The target is the ribonuclease P protein component from an unclassified Ferrovum.

Target sequence: MANEKSFVGCDFNAVLARRCGKRGKLFRLFALPNGLDYGRFGQTVAKKICPKAVSRNYMKRVTRQLFRKHASDLMGLDVVLMHQTPFTSFTYNDVALEFEYLVKAIQSCRDLSSI

Starting nanobody, numbered sequentially rather than by an antibody scheme: DVQLVESGGGLVQAGGSLRLSCAASGFTFSDYIMYWGRQAPGKGREWVSGISRSGTTTAYASSVKGRFTISRDNAKNTLYLQMNNLKPEDTALYYCVKGIPPSRGRRPPYDDSYYWGQGTQVTVSS

All the structures and binding outcomes here come from computation, and none has been measured.

## Step 1: S52→L

Q: In what direction, if any, would S52→L move predicted binding?

A: Sharply downward. The binder's S52, in CDR2, rests against D37 in a target loop, and with leucine no dependable pose emerges. A larger, greasy side chain probably fits poorly so close to that carboxylate. The starting design remains the parent sequence.

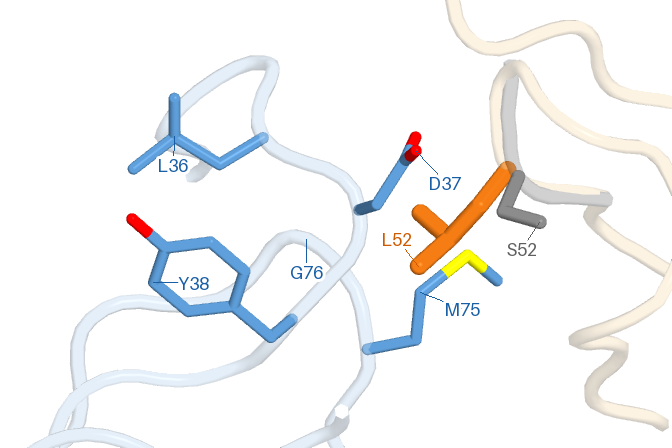
S52→L overlaid on the earlier pose near target D37 and M75, with the old side chain gray, the new one orange and target residues blue. Here and below, any dashes link polar atoms that lie close in one sampled model; some don't hold up in repeat predictions, and the text doesn't count them.

## Step 2: Y35→R + A59→F + S103→P

Q: Does Y35→R + A59→F + S103→P make the binder stick better in the model?

A: No, predicted binding is much worse, and the placement becomes uncertain. In the parent sequence, Y35 touches target R110, A59 touches target D73, and S103 hydrogen-bonds with target N34 and R40. Arginine could repel R110, phenylalanine adds bulk, and proline lacks a backbone NH, but their effects cannot be separated.

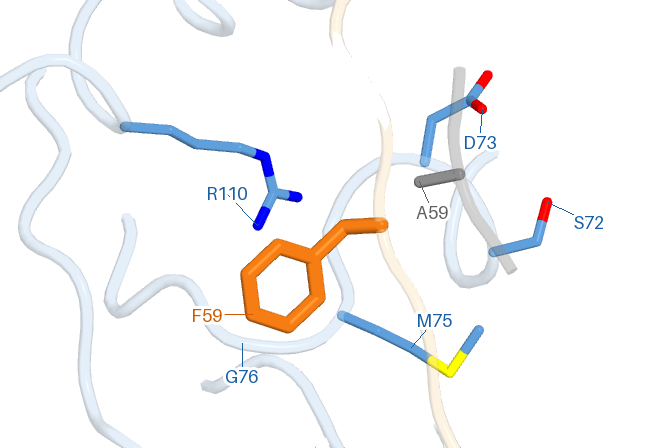
A59→F beside target S72, D73, M75 and R110.

## Step 3: I33→L

Q: Should I33→L be considered a gain-of-binding variant?

A: Yes, it is predicted to gain binding, and it becomes the parent sequence. Both side chains at this CDR1 position lie against target G35 and L36. Elsewhere, A59, P108 and Y114 lose packing with target D73, L32 and R110, respectively, so the contacts do not explain the gain. Leucine's different branching may simply suit the loop better.

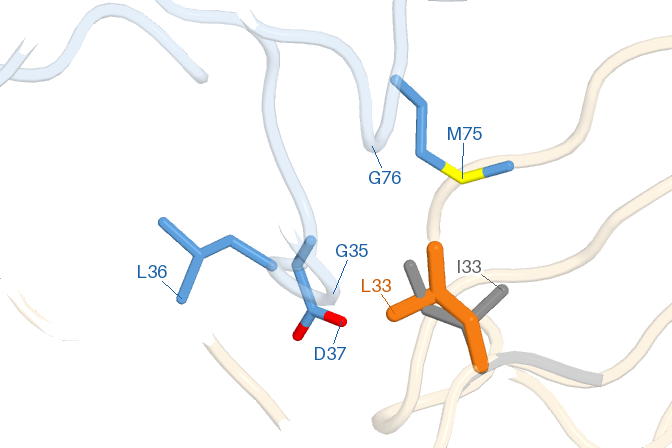
I33→L beside target G35, L36 and D37.

## Step 4: Y35→K + R53→Q + P102→N

Q: Would Y35→K + R53→Q + P102→N disrupt binding?

A: Yes, the model predicts severe disruption and cannot settle on a pose. The binder's Y35 now packs against target L112, R53 forms a salt bridge with target D37, and P102 only grazes the target's N34–L36 loop. Neutral glutamine cannot keep that salt bridge, which is one plausible cause among the three mutations.

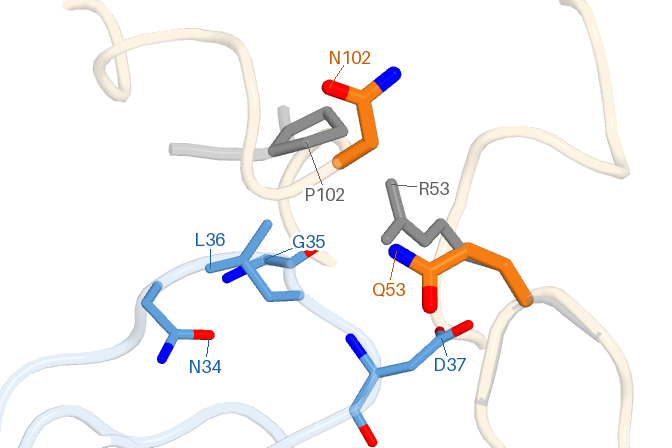
R53→Q and P102→N overlaid on the earlier pose near target N34, G35, L36 and D37.

## Step 5: Y35→G + Y110→G + Y114→H

Q: Claim: the Y35→G + Y110→G + Y114→H variant and the parent sequence bind about equally. True or false?

A: False; the variant is predicted to bind far worse, with no reliable placement. The binder's Y35 and Y114 both lean on target L112, while its Y110 has no consistent partner. The two glycines could strip away packing and loosen the binder's own structure, though no single mutation can be blamed.

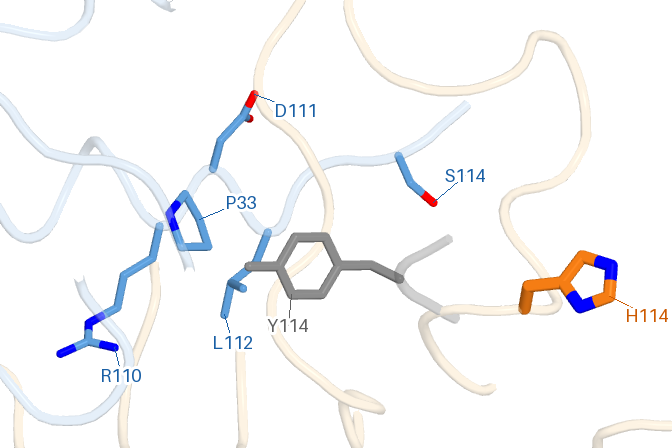
Y114→H overlaid on the earlier pose near target P33, R110 and L112.

## Step 6: L33→Y + S52→N + R107→Q

Q: Say whether L33→Y + S52→N + R107→Q raises predicted binding.

A: It doesn't; it lowers it greatly and leaves the pose unresolved. The binder's L33 and S52 sit against the target's G35–D37 stretch, and its R107 against target L32. Enlarging two residues that face the same loop may crowd it, although the lost arginine could also matter.

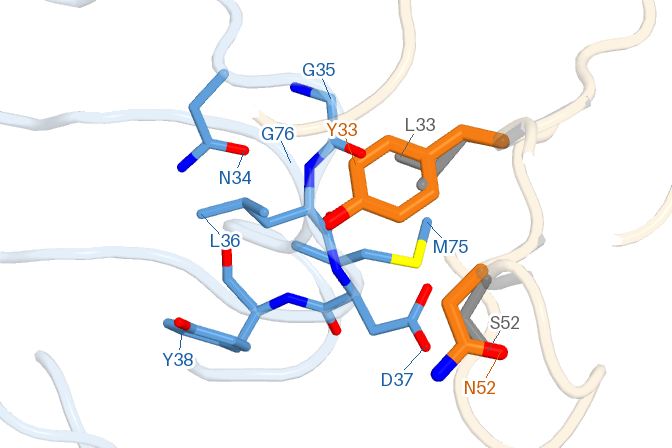
L33→Y and S52→N overlaid on the earlier pose near target G35, L36, D37 and M75.

## Step 7: S54→A

Q: Which way, if any, would S54→A move predicted binding?

A: Neither; it stays about where it is. The binder's S54, in CDR2, only brushes target D37, and alanine has no lasting contact. The hydroxyl seems dispensable, and the parent sequence is unchanged.

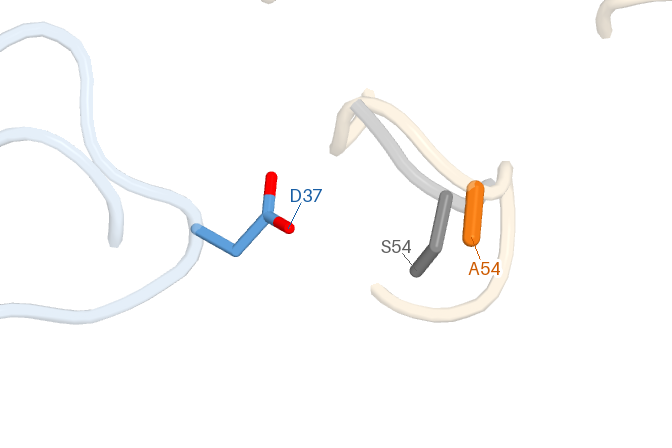
S54→A near target D37.

## Step 8: L33→A + P101→A + G105→D

Q: Would L33→A + P101→A + G105→D help the binder stick to the target?

A: No, predicted binding is far worse. The binder shifts, and its residue 33 trades target G35 and L36 for D37. A101 only skims the target, as P101 does, and D105 loses glycine's faint contact with target G9 and R40.

The binder's Y35 and I100 form new hydrogen bonds to the target backbone, but W47 leaves target Q107 and I100 leaves target P33 and N34. The new bonds apparently cannot make up for the disturbed packing.

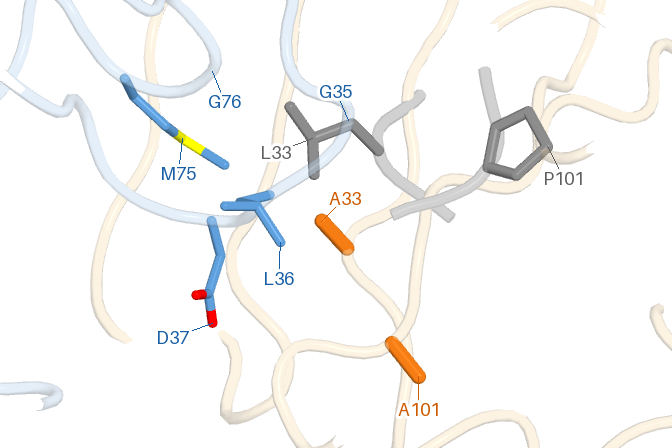
L33→A and P101→A near target G35, L36 and D37.

## Step 9: S52→T

Q: Does S52→T count as a gain-of-binding variant?

A: No, the prediction is neutral, so serine stays. Threonine keeps the contact with target D37 and also reaches target M75, while CDR3 picks up hydrogen bonds to target C10, N34 and R40 without a net benefit. Set beside leucine, this suggests that the site accepts a small hydroxyl-bearing residue but not a large hydrophobic one.

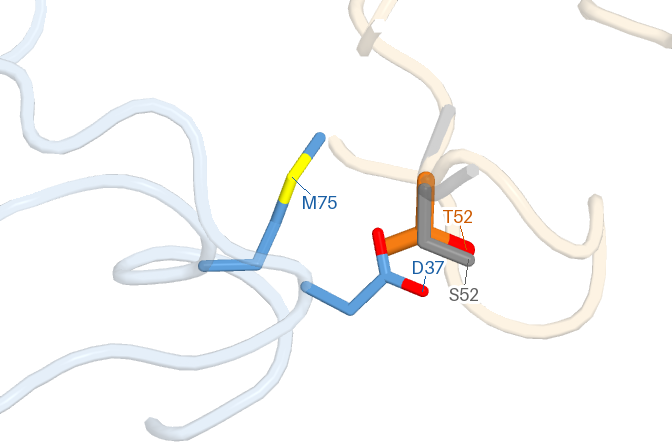
S52→T beside target D37 and M75.

## Step 10: L33→H + R107→I + Y110→E

Q: Would L33→H + R107→I + Y110→E upset binding?

A: Yes, predicted binding falls steeply, and no trustworthy pose is found. Histidine puts a polar ring where L33 meets target G35 and L36. Isoleucine replaces the arginine lying on target L32, and glutamate adds charge at a position without a steady partner. The ring is a reasonable suspect, but it is not tested alone.

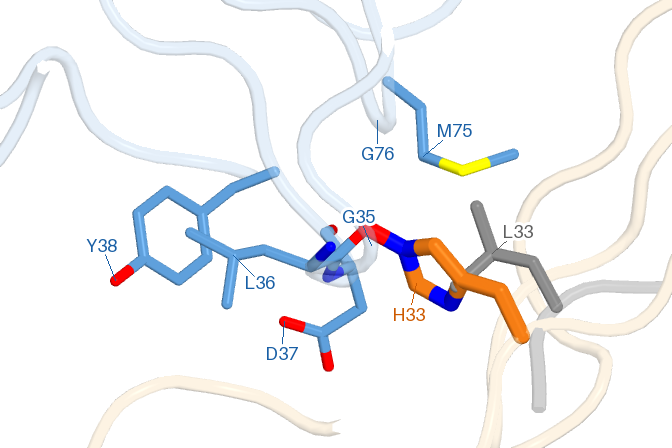
L33→H near target G35, L36 and D37.

## Step 11: L33→F

Q: Claim: the L33→F variant binds about as well as the parent sequence. True or false?

A: False; it is predicted to bind much worse, without a well-defined pose. This single mutation shows that hydrophobicity is not enough against target G35 and L36. Glycine exposes the loop's backbone to close packing, and a broad, rigid ring probably cannot fit where leucine does.

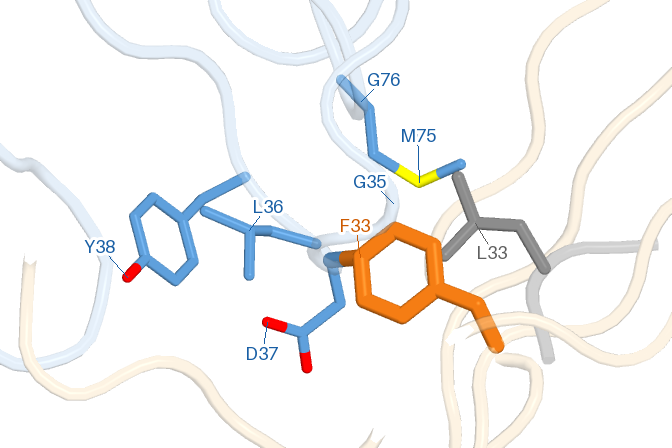
L33→F near target G35, L36, D37 and M75.

## Step 12: Y114→F

Q: Say whether Y114→F raises predicted binding.

A: It doesn't; binding is roughly flat, and tyrosine stays. Phenylalanine at this CDR3 position keeps the packing on target L112 and adds target P33. The tyrosine's hydroxyl appears to contribute little.

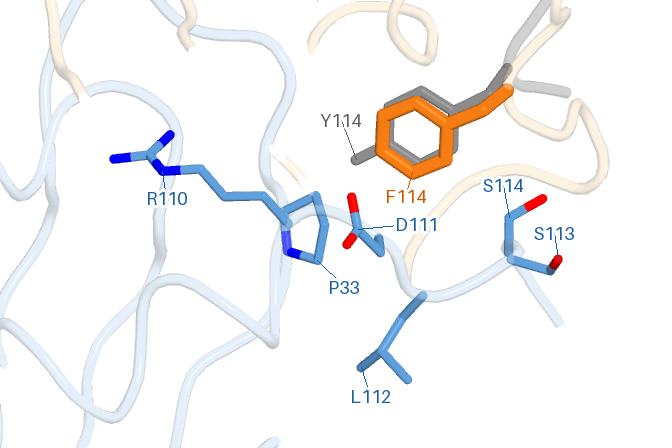
Y114→F beside target P33 and L112.

## Step 13: S103→A + S113→D + Y114→P

Q: In what direction, if any, would S103→A + S113→D + Y114→P move predicted binding?

A: Upward, and all three CDR3 mutations enter the parent sequence. A103 keeps the backbone hydrogen bond with target N34, gives up serine's bond to target R40, and packs on target L36. The binder's residue 113 has no steady contact before or after, and P114 rests on target D111 instead of L112.

Target R40 now bonds to the backbone of the binder's G105 and R106, and the binder's S62 meets target K104. CDR3 may be settling into a better shape, but the credit belongs to the set.

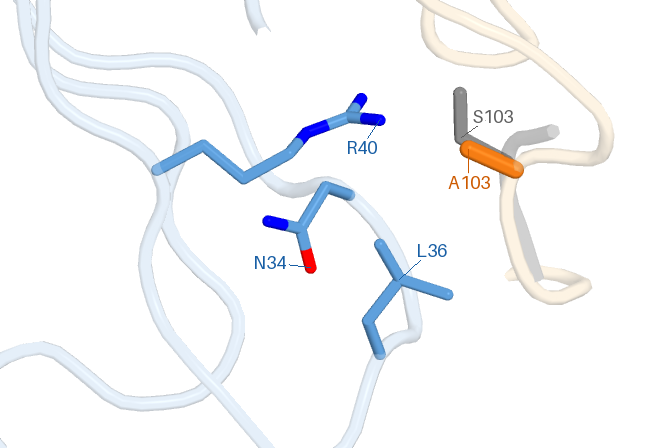
S103→A beside target N34, L36 and R40.

## Step 14: I100→L + G105→S + R107→Y

Q: Does I100→L + G105→S + R107→Y give a better grip on the target?

A: No, predicted binding is worse, and the parent sequence stands. The binder's I100 packs on target P33 and N34, whereas leucine only grazes P33, G35 and L112. S105 keeps the backbone bond to target R40, and Y107 packs on target D11, which arginine barely reaches. Looser packing at 100 may be the cost, though losing a positive charge near D11 could contribute.

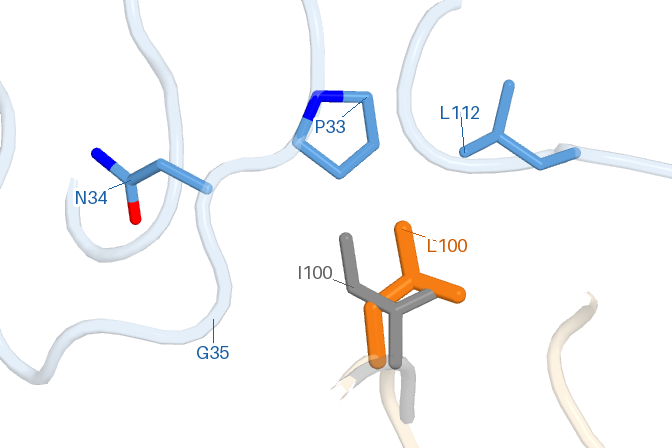
I100→L near target P33, N34, G35 and L112.

## Step 15: I51→V

Q: Should I51→V be regarded as a gain-of-binding variant?

A: No, it is neutral in the model and is not carried forward. Either residue at this CDR2 position makes only glancing contact with target M75, so removing one carbon probably changes little at the interface.

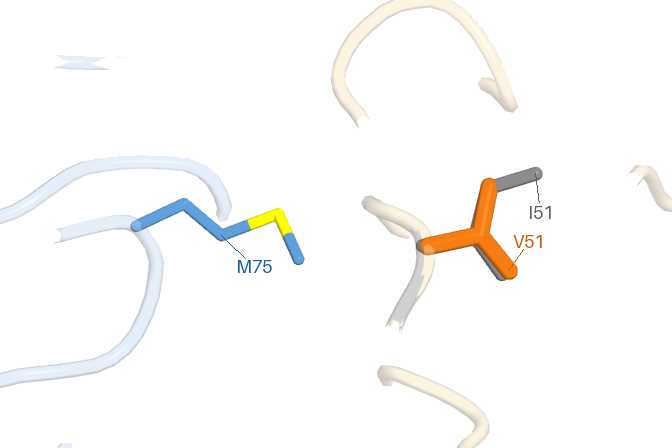
I51→V near target M75.

## Step 16: A59→M

Q: Would A59→M disrupt binding?

A: No, it is predicted to enhance binding, and it joins the parent sequence. Alanine at this CDR2 position hardly reaches target S72, D73, M75 and R110, while methionine packs on M75 and R110. Its long, flexible side chain plausibly fills the space between them.

The binder also gains hydrogen bonds from Y35 to target R110 and from W47 to the backbone of target Q107, plus a salt bridge from R107 to target D11. Its S62 loses contact with target K104.

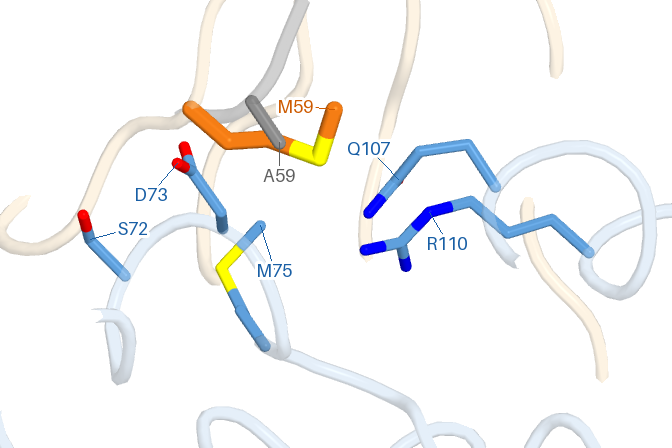
A59→M beside target M75, Q107 and R110.

## Step 17: D111→P

Q: Claim: the binder's D111→P variant and the parent sequence bind about equally. True or false?

A: True, the two are predicted to be about equal, so aspartate stays. Both residues sit at the edge of CDR3's contact, just brushing target R18. The binder's W47 gains packing on the target's own D111, while R106 loses its hydrogen bond to target C10. The charge here seems unimportant.

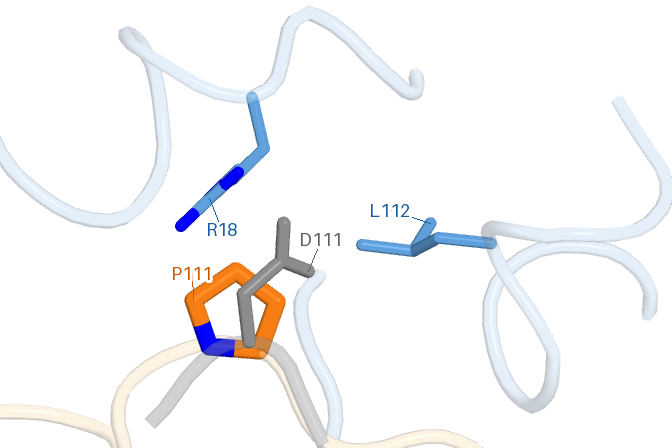
The binder's D111→P near target R18 and L112.

## Step 18: L33→R

Q: Say whether L33→R raises predicted binding.

A: It doesn't; it lowers it drastically, and the model finds no convincing pose. Leucine now packs against target G35, L36 and D37. Although D37 might seem an inviting partner for arginine, it already pairs with the binder's R53, and a long, charged side chain probably fits this snug site poorly.

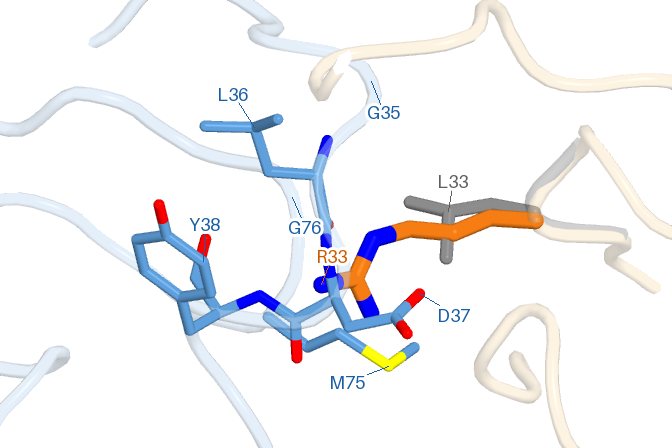
L33→R overlaid on the earlier pose near target G35, L36 and D37.

## What the target wants

The best design overall carries I33→L + A59→M + S103→A + S113→D + Y114→P. It has a confidently modelled interface and is predicted to bind far better than the start.

Final sequence: DVQLVESGGGLVQAGGSLRLSCAASGFTFSDYLMYWGRQAPGKGREWVSGISRSGTTTMYASSVKGRFTISRDNAKNTLYLQMNNLKPEDTALYYCVKGIPPARGRRPPYDDDPYWGQGTQVTVSS

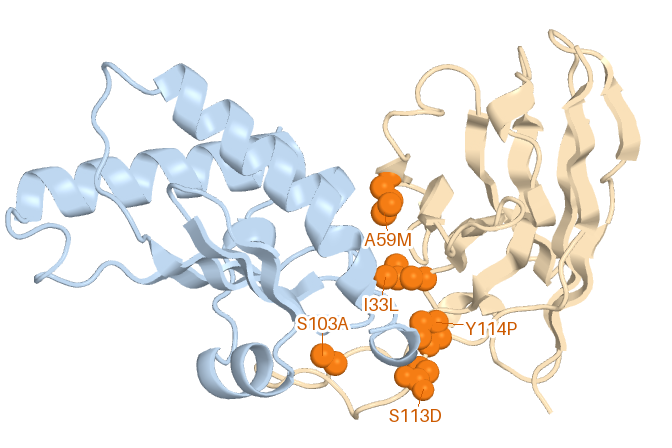
The final complex, with the target pale blue, the binder pale orange and side chains that differ from the start as orange spheres.

The predictions favor a close fit around the target's P33–D37 loop. That means leucine at binder position 33, a small serine or threonine at 52, R53 paired with target D37, and I100 against target P33 and N34.

Around target M75, Q107 and R110, they favor flexible hydrophobic bulk at binder position 59, supported by the packing and hydrogen bonds of Y35 and W47. The binder's K65 adds a salt bridge to target D73.

In CDR3, the favored design uses the backbone of residues 103, 105 and 106 to hold target N34 and R40, while R107 pairs with target D11. A103, D113 and P114 are supported only as a group, and D113 sits near the like charge of target D111. Binder positions 51, 54 and 111 tolerate the substitutions tried.

The predictions argue most directly against phenylalanine or arginine at 33 and leucine at 52. Every variant replacing Y35 or R53 also fares much worse in the model, though always alongside other mutations, so keeping both is the cautious choice.